Designing a nanobody against a liverwort SKP1 protein

The target is a SKP1 component POZ domain-containing protein from the liverwort Marchantia polymorpha, possibly just one domain of it. The site is a mostly helical surface with an adjoining loop.

Target sequence: MDRKAADNNKTMDAEMKVNMVRLMSSDGEIFELEEEAASQSQAIKSLIETLGTDEPIQLPYVSRKILATMVRICKSKLESQNLLKRSNQKS

Starting nanobody: QVQLQESGGGLVQAGGSLRLSCAASGGTDSIFSMAWFRQAPGKAREFAAGILIVTADIDYEDSVKGRFTISRDNAKNTMYLQMNSLKPEDTAVYYCAASTDLNIVDVSPEEDYAYWGKGTQVTVSS

Predicted complex (target, then binder):
Amino acid sequence: MDRKAADNNKTMDAEMKVNMVRLMSSDGEIFELEEEAASQSQAIKSLIETLGTDEPIQLPYVSRKILATMVRICKSKLESQNLLKRSNQKS
Amino acid sequence: QVQLQESGGGLVQAGGSLRLSCAASGGTDSIFSMAWFRQAPGKAREFAAGILIVTADIDYEDSVKGRFTISRDNAKNTMYLQMNSLKPEDTAVYYCAASTDLNIVDVSPEEDYAYWGKGTQVTVSS
């Protein structure tokens, strides 16, 4: 089934591709996280859309402590969203 | 618990300048937006200036654009409002407000702010 094998390869490639974004705090610390996690912040999502992810996104008013808190919240929101998706797929 | 303390208010002649400070303490690692609101005698409190800390995006109410400048000192967790070319209609109590909601992208709605200072009086004499 060549067509099905090719489709599985395209789906696997897309699912295995994890776009990372680097955020730089005002005091120069870099935090790296999945783009989908960073996009849980609408403000950061807008920056990603404007600036892309090739270079670290500088956050001049965000200290390392604020950025750490934001990253933790973003990852937690994504994890909760993913758990809900799995629950809905079972039904 | 976030606590906000305004300072720098006072009496100033029309055309003069004044700089307000808002020092934040308690839970400051979760503050994602801050704003200045003002309330003139007998009027509703209105948005004056605000900053989305995550992106450094700043918004001003139209009547203060070009005269007021918001800034922030990250090390001191302090927001400032530089007020130049002051007019008698700028006379008000100025309040500092803060939000810990990461989903806020518009800094102007009063209802989005859970934490407020006690306010500082600015009086502009003609």

All structures and binding effects here are computational predictions, and none has been measured. Numbering runs sequentially along each chain, without an antibody scheme. Each candidate is made from the best design so far, the incumbent, and compared with it. Changed residues are the binder's, and the residues they touch are the target's.

What happens with I31L+F32H? In CDR1, I31 has no steady contact, while F32 rests against I66, M70 and I73. Predicted affinity decreases sharply, and no reliable pose emerges. Histidine is probably too polar for that hydrophobic patch.

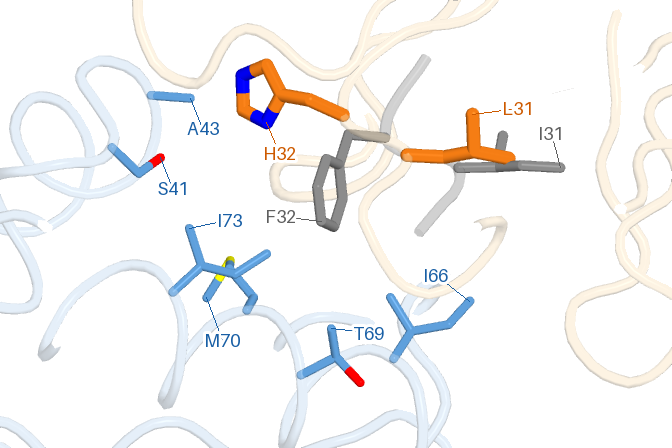
I31L+F32H near target I66, M70 and I73, with old side chains gray, new ones orange and target residues blue. Here and below, any dashes link polar atoms that lie close in one sampled model; some don't hold up in repeat predictions, and the text doesn't count them.

How about I31Y+I53V+L102I? I31 makes no lasting contact, I53 in CDR2 grazes Y61 and V62, and L102 in CDR3 meets S41, M70 and I73. Computed binding goes down. I102 keeps those neighbors and adds K77, but the binder's N103 loses its hydrogen bond to that lysine, which may account for the drop.

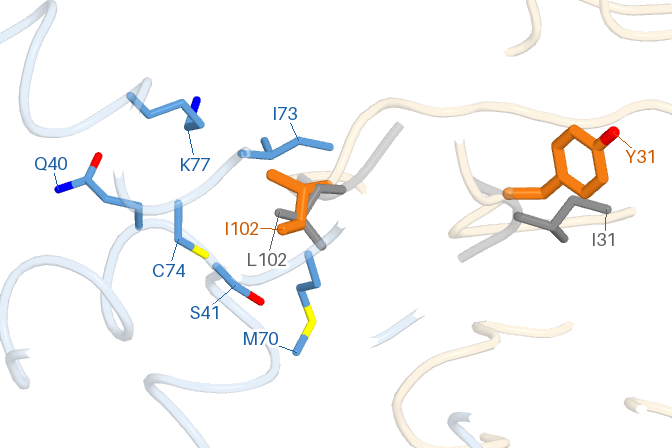
L102I and I31Y with target S41, M70, I73 and K77.

Does I51L+I53V matter? Both CDR2 isoleucines brush Y61, and I53 also brushes V62. Predicted affinity is about level, so the incumbent stays. Both replacements settle against Y61, whose ring seems to accept various aliphatic partners.

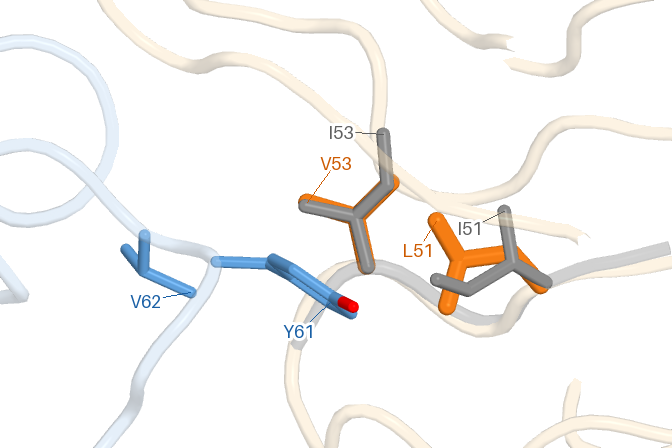
I51L+I53V beside target Y61 and V62.

What does S30L+F32I do? S30 skims T69, and F32 covers I66, M70 and I73. The candidate underperforms in silico. L30 reaches I73, but I32 only grazes M70, suggesting that a branched side chain cannot cover the patch as the ring does.

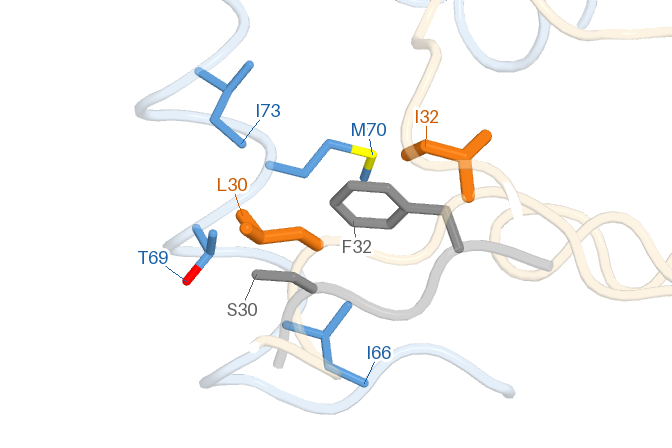
S30L+F32I with target I66, T69, M70 and I73.

And I31L+D57R, where neither I31 nor CDR2's D57 steadily touches the target? Computed binding goes up, making this the incumbent. L31 brushes I66, and R57 has no steady partner. Elsewhere, the binder's D29 gains a backbone hydrogen bond to T69 and its A56 reaches P60. These shifts may help, but neither change can be credited alone.

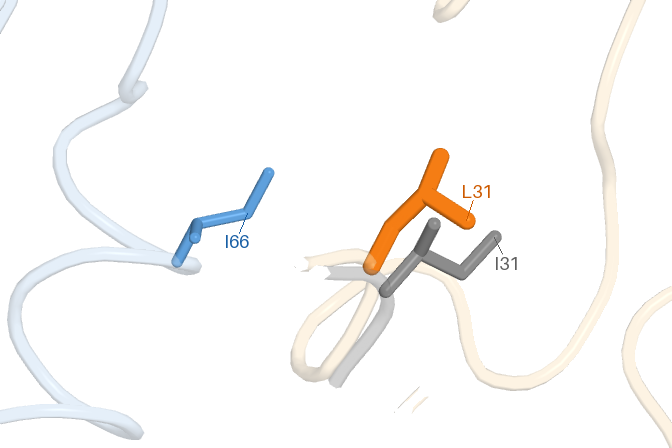
I31L beside target I66.

What comes of L31H+I53V+L102F? L31 grazes I66, I53 now leans on Y61, and L102 contacts S41, M70 and I73. Predicted affinity holds steady, and the incumbent remains. F102 takes up I66 and M70 while the binder's F32 loses both, so one ring may simply stand in for the other. The binder's D29 trades its T69 bond for a salt bridge with K65.

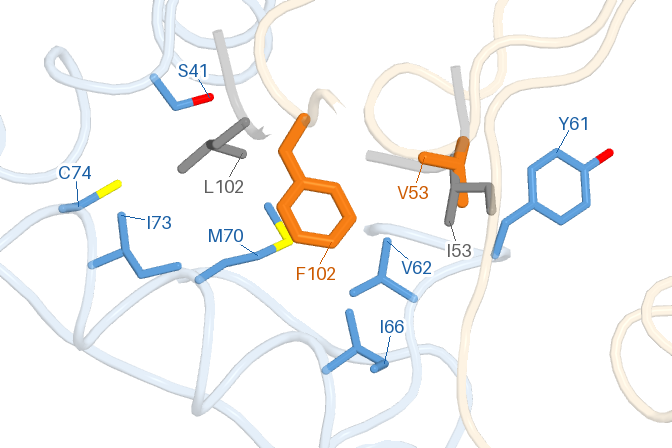
L102F and I53V with target S41, Y61, I66, M70 and I73.

How does I51F+I53L+A56P fare? All three original CDR2 residues lie against Y61, and A56 also meets P60. Computed binding is about the same, so nothing carries forward. L53 spreads across Y61, V62 and I66, but F51 loses contact, P56 keeps only Y61, and the binder's T55 leaves A43 and L47. Gains and losses plausibly cancel.

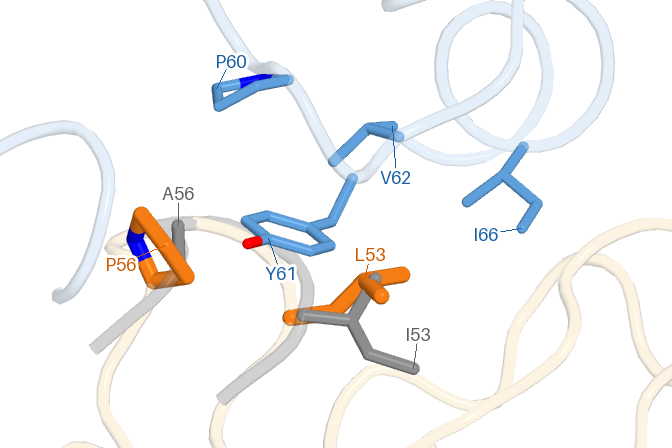
I53L and A56P with target P60, Y61, V62 and I66.

What about A56G+D101N? A56 touches P60 and Y61, while D101 in CDR3 has no steady partner. The candidate scores above the incumbent in silico and replaces it. G56 only skims Y61 and N101 makes no lasting contact, so the contacts do not explain the gain. Removing a negative charge is one possible cause.

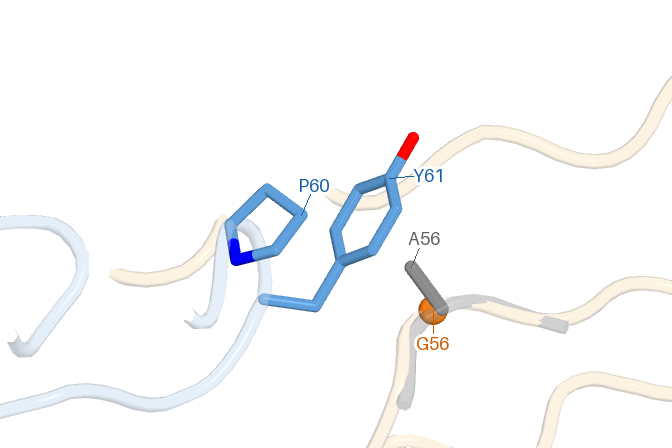
A56G beside target P60 and Y61.

What follows from D29N+L52Y? D29 in CDR1 lies against K65 and has a backbone hydrogen bond to T69, while L52 in CDR2 grazes A43. Predicted affinity decreases steeply. N29 shifts to I66, Y52 finds no partner, and the binder's I51 and R72 lose Y61. Losing an acid beside a lysine could be responsible, as could the bulk of tyrosine.

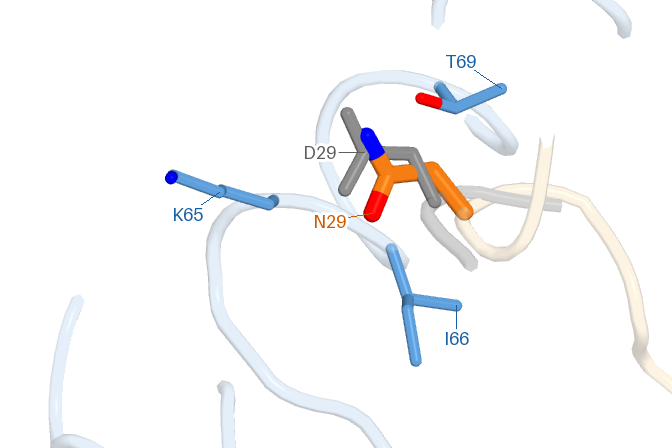
D29N with target K65, I66 and T69.

How does F32Y+I51L compare? F32 sits on I66, M70 and I73, and I51 on Y61. Computed binding goes down by a wide margin. Y32 loses I73, and the binder's D29 loses its T69 bond, while L51 keeps Y61. Since I51L was tolerated earlier, the likely cause is a hydroxyl brought into a nonpolar patch.

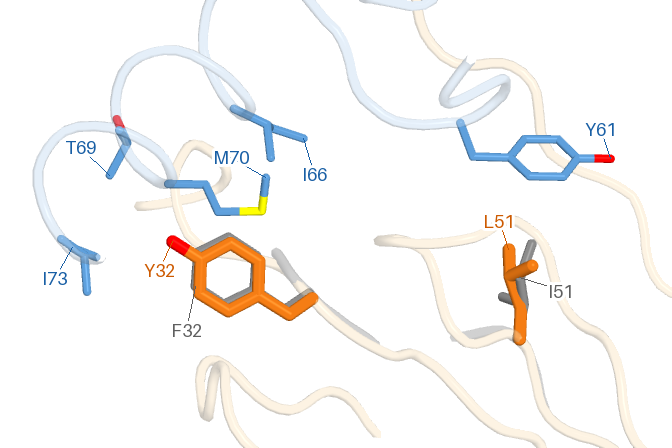
F32Y+I51L with target Y61, I66, M70 and I73.

What is the effect of L31I+L52S+G56A? The outgoing residues lightly touch I66, A43 and Y61, respectively. Predicted affinity increases, and this becomes the incumbent. A56 regains P60 and Y61, S52 brushes Y61, and I31 has no steady contact. The binder's L102 and N103 form backbone-involving hydrogen bonds with S41 and Q42, though the bonds to T69 and K77 go. A small residue at 52 may let the loops settle, but its effect is not isolated.

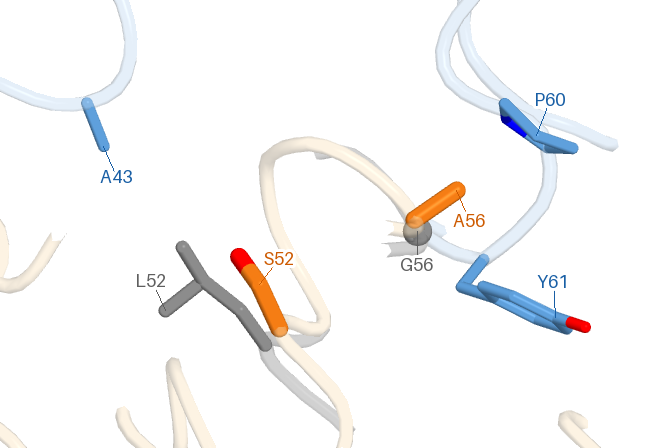
G56A and L52S with target A43, P60 and Y61.

Where does I53L+T100S+I104G lead? I53 rests on Y61, and in CDR3, T100 has no steady contact while I104 skims A43. The candidate scores below the incumbent in silico. The changed positions keep their contacts, and only the binder's A56 loses P60. Glycine might make CDR3 too flexible, though the contacts say little.

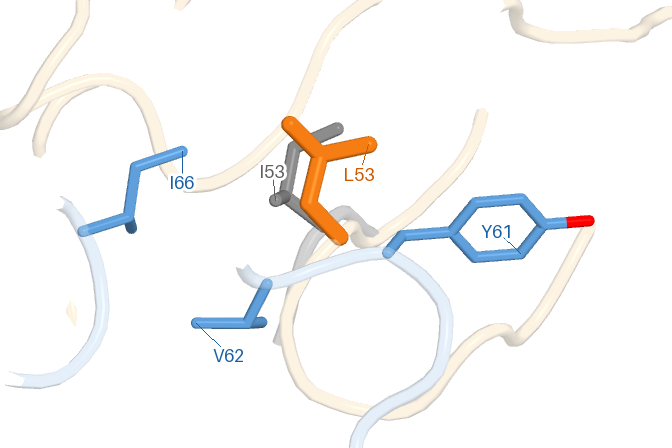
I53L with target Y61, V62 and I66.

What does T28I+S52R bring? T28 in CDR1 grazes I66, and S52 grazes Y61. Computed binding goes down sharply. R52 hydrogen-bonds to Q42, but the binder's L102 loses I73 and its S41 bond, and its A56 loses P60. As with tyrosine, a large side chain at 52 may displace its neighbors.

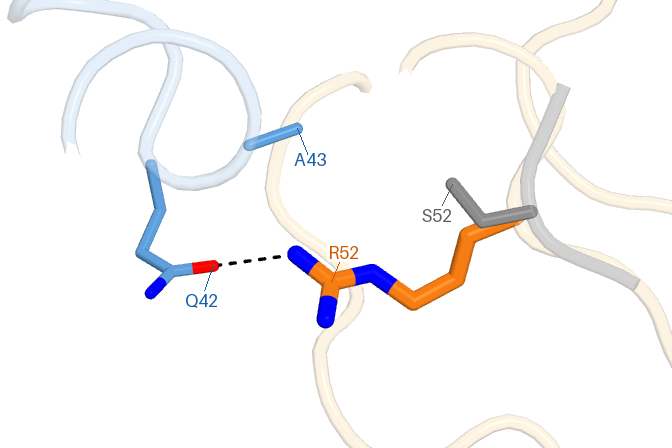
S52R near target Q42 and A43.

How about D29L+I53V, where D29 contacts K65 and I53 contacts Y61? Predicted affinity decreases greatly, with no dependable pose. I53V appeared in two neutral candidates, so suspicion falls on putting leucine in place of the acid beside K65.

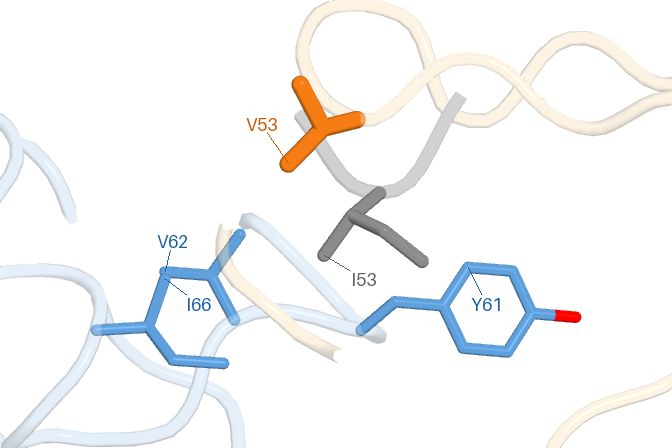
I53V laid onto the earlier design's pose, with target Y61, V62 and I66.

And T28L+D29P+I58D? T28 brushes I66, D29 meets K65, and I58 in CDR2 brushes Y61. The candidate badly underperforms in silico. None of the new residues holds a contact, and the binder's F32 loses I66, despite new hydrogen bonds to S46 and K77. Proline both removes the charge and constrains the backbone, which may unseat CDR1.

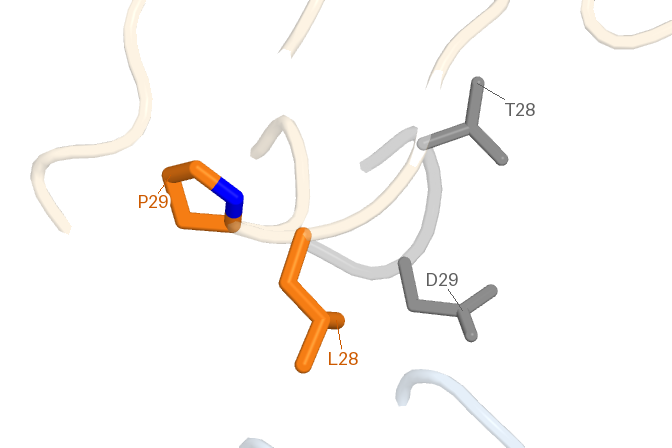
D29P and T28L, with the old binder laid onto the new pose and no target residue close enough to draw.

What happens with I51V+L102D+N103Q? I51 lies on Y61, L102 contacts S41, M70 and I73, and N103 hydrogen-bonds to the Q42 backbone. Computed binding goes far down. V51 keeps Y61 and D102 forms a salt bridge with K77, but the old contacts of position 102 vanish, Q103 lacks the hydrogen bond, and the binder's F32 loses I66 and I73. The salt bridge apparently cannot repay so much lost packing.

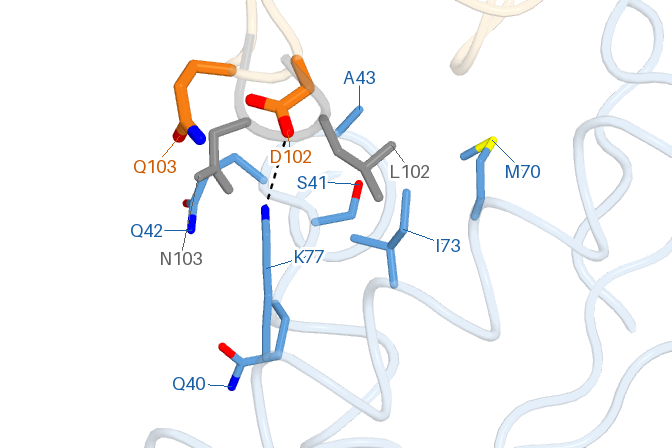
L102D and N103Q with target S41, Q42, M70, I73 and K77.

The best design is the incumbent produced by L31I+L52S+G56A. With positions 31 and 56 restored, it differs from the start by L52S+D57R+D101N. Its predicted affinity is far higher, and its interface is modelled with confidence.

Final nanobody: QVQLQESGGGLVQAGGSLRLSCAASGGTDSIFSMAWFRQAPGKAREFAAGISIVTARIDYEDSVKGRFTISRDNAKNTMYLQMNSLKPEDTAVYYCAASTNLNIVDVSPEEDYAYWGKGTQVTVSS

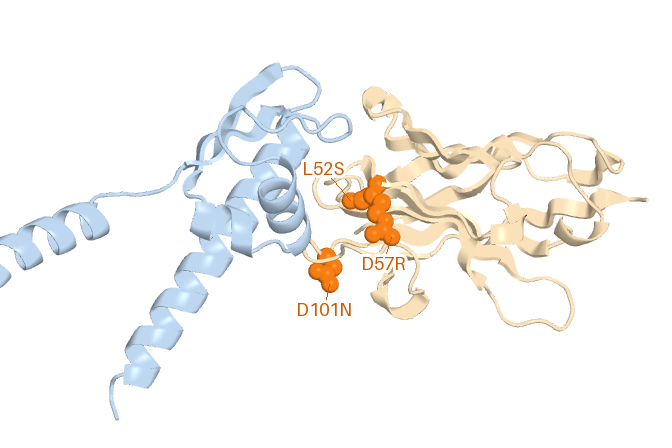
The final complex, with the target pale blue, the binder pale orange and side chains that differ from the start as orange spheres.

The predictions favor hydrophobic cover for the target's I66, M70 and I73, supplied by phenylalanine at binder position 32 and leucine at 102, where phenylalanine is also tolerated. They favor aspartate at 29 beside K65, since every candidate replacing it fell sharply, though always with other changes. The target's Y61 suits aliphatic residues at 51 and 53 and alanine at 56, backed by the framework's R72 and N74, the latter bonding to the P60 backbone. The binder's V54 and T55 cover A43, and its L102 and N103 hydrogen-bond to S41 and Q42.

The predictions also favor serine at 52 and, less explicably, arginine at 57 and asparagine at 101. They argue against bulky residues at 52, polar or non-aromatic substitutes at 32, and trading hydrophobic packing at 102 for a salt bridge.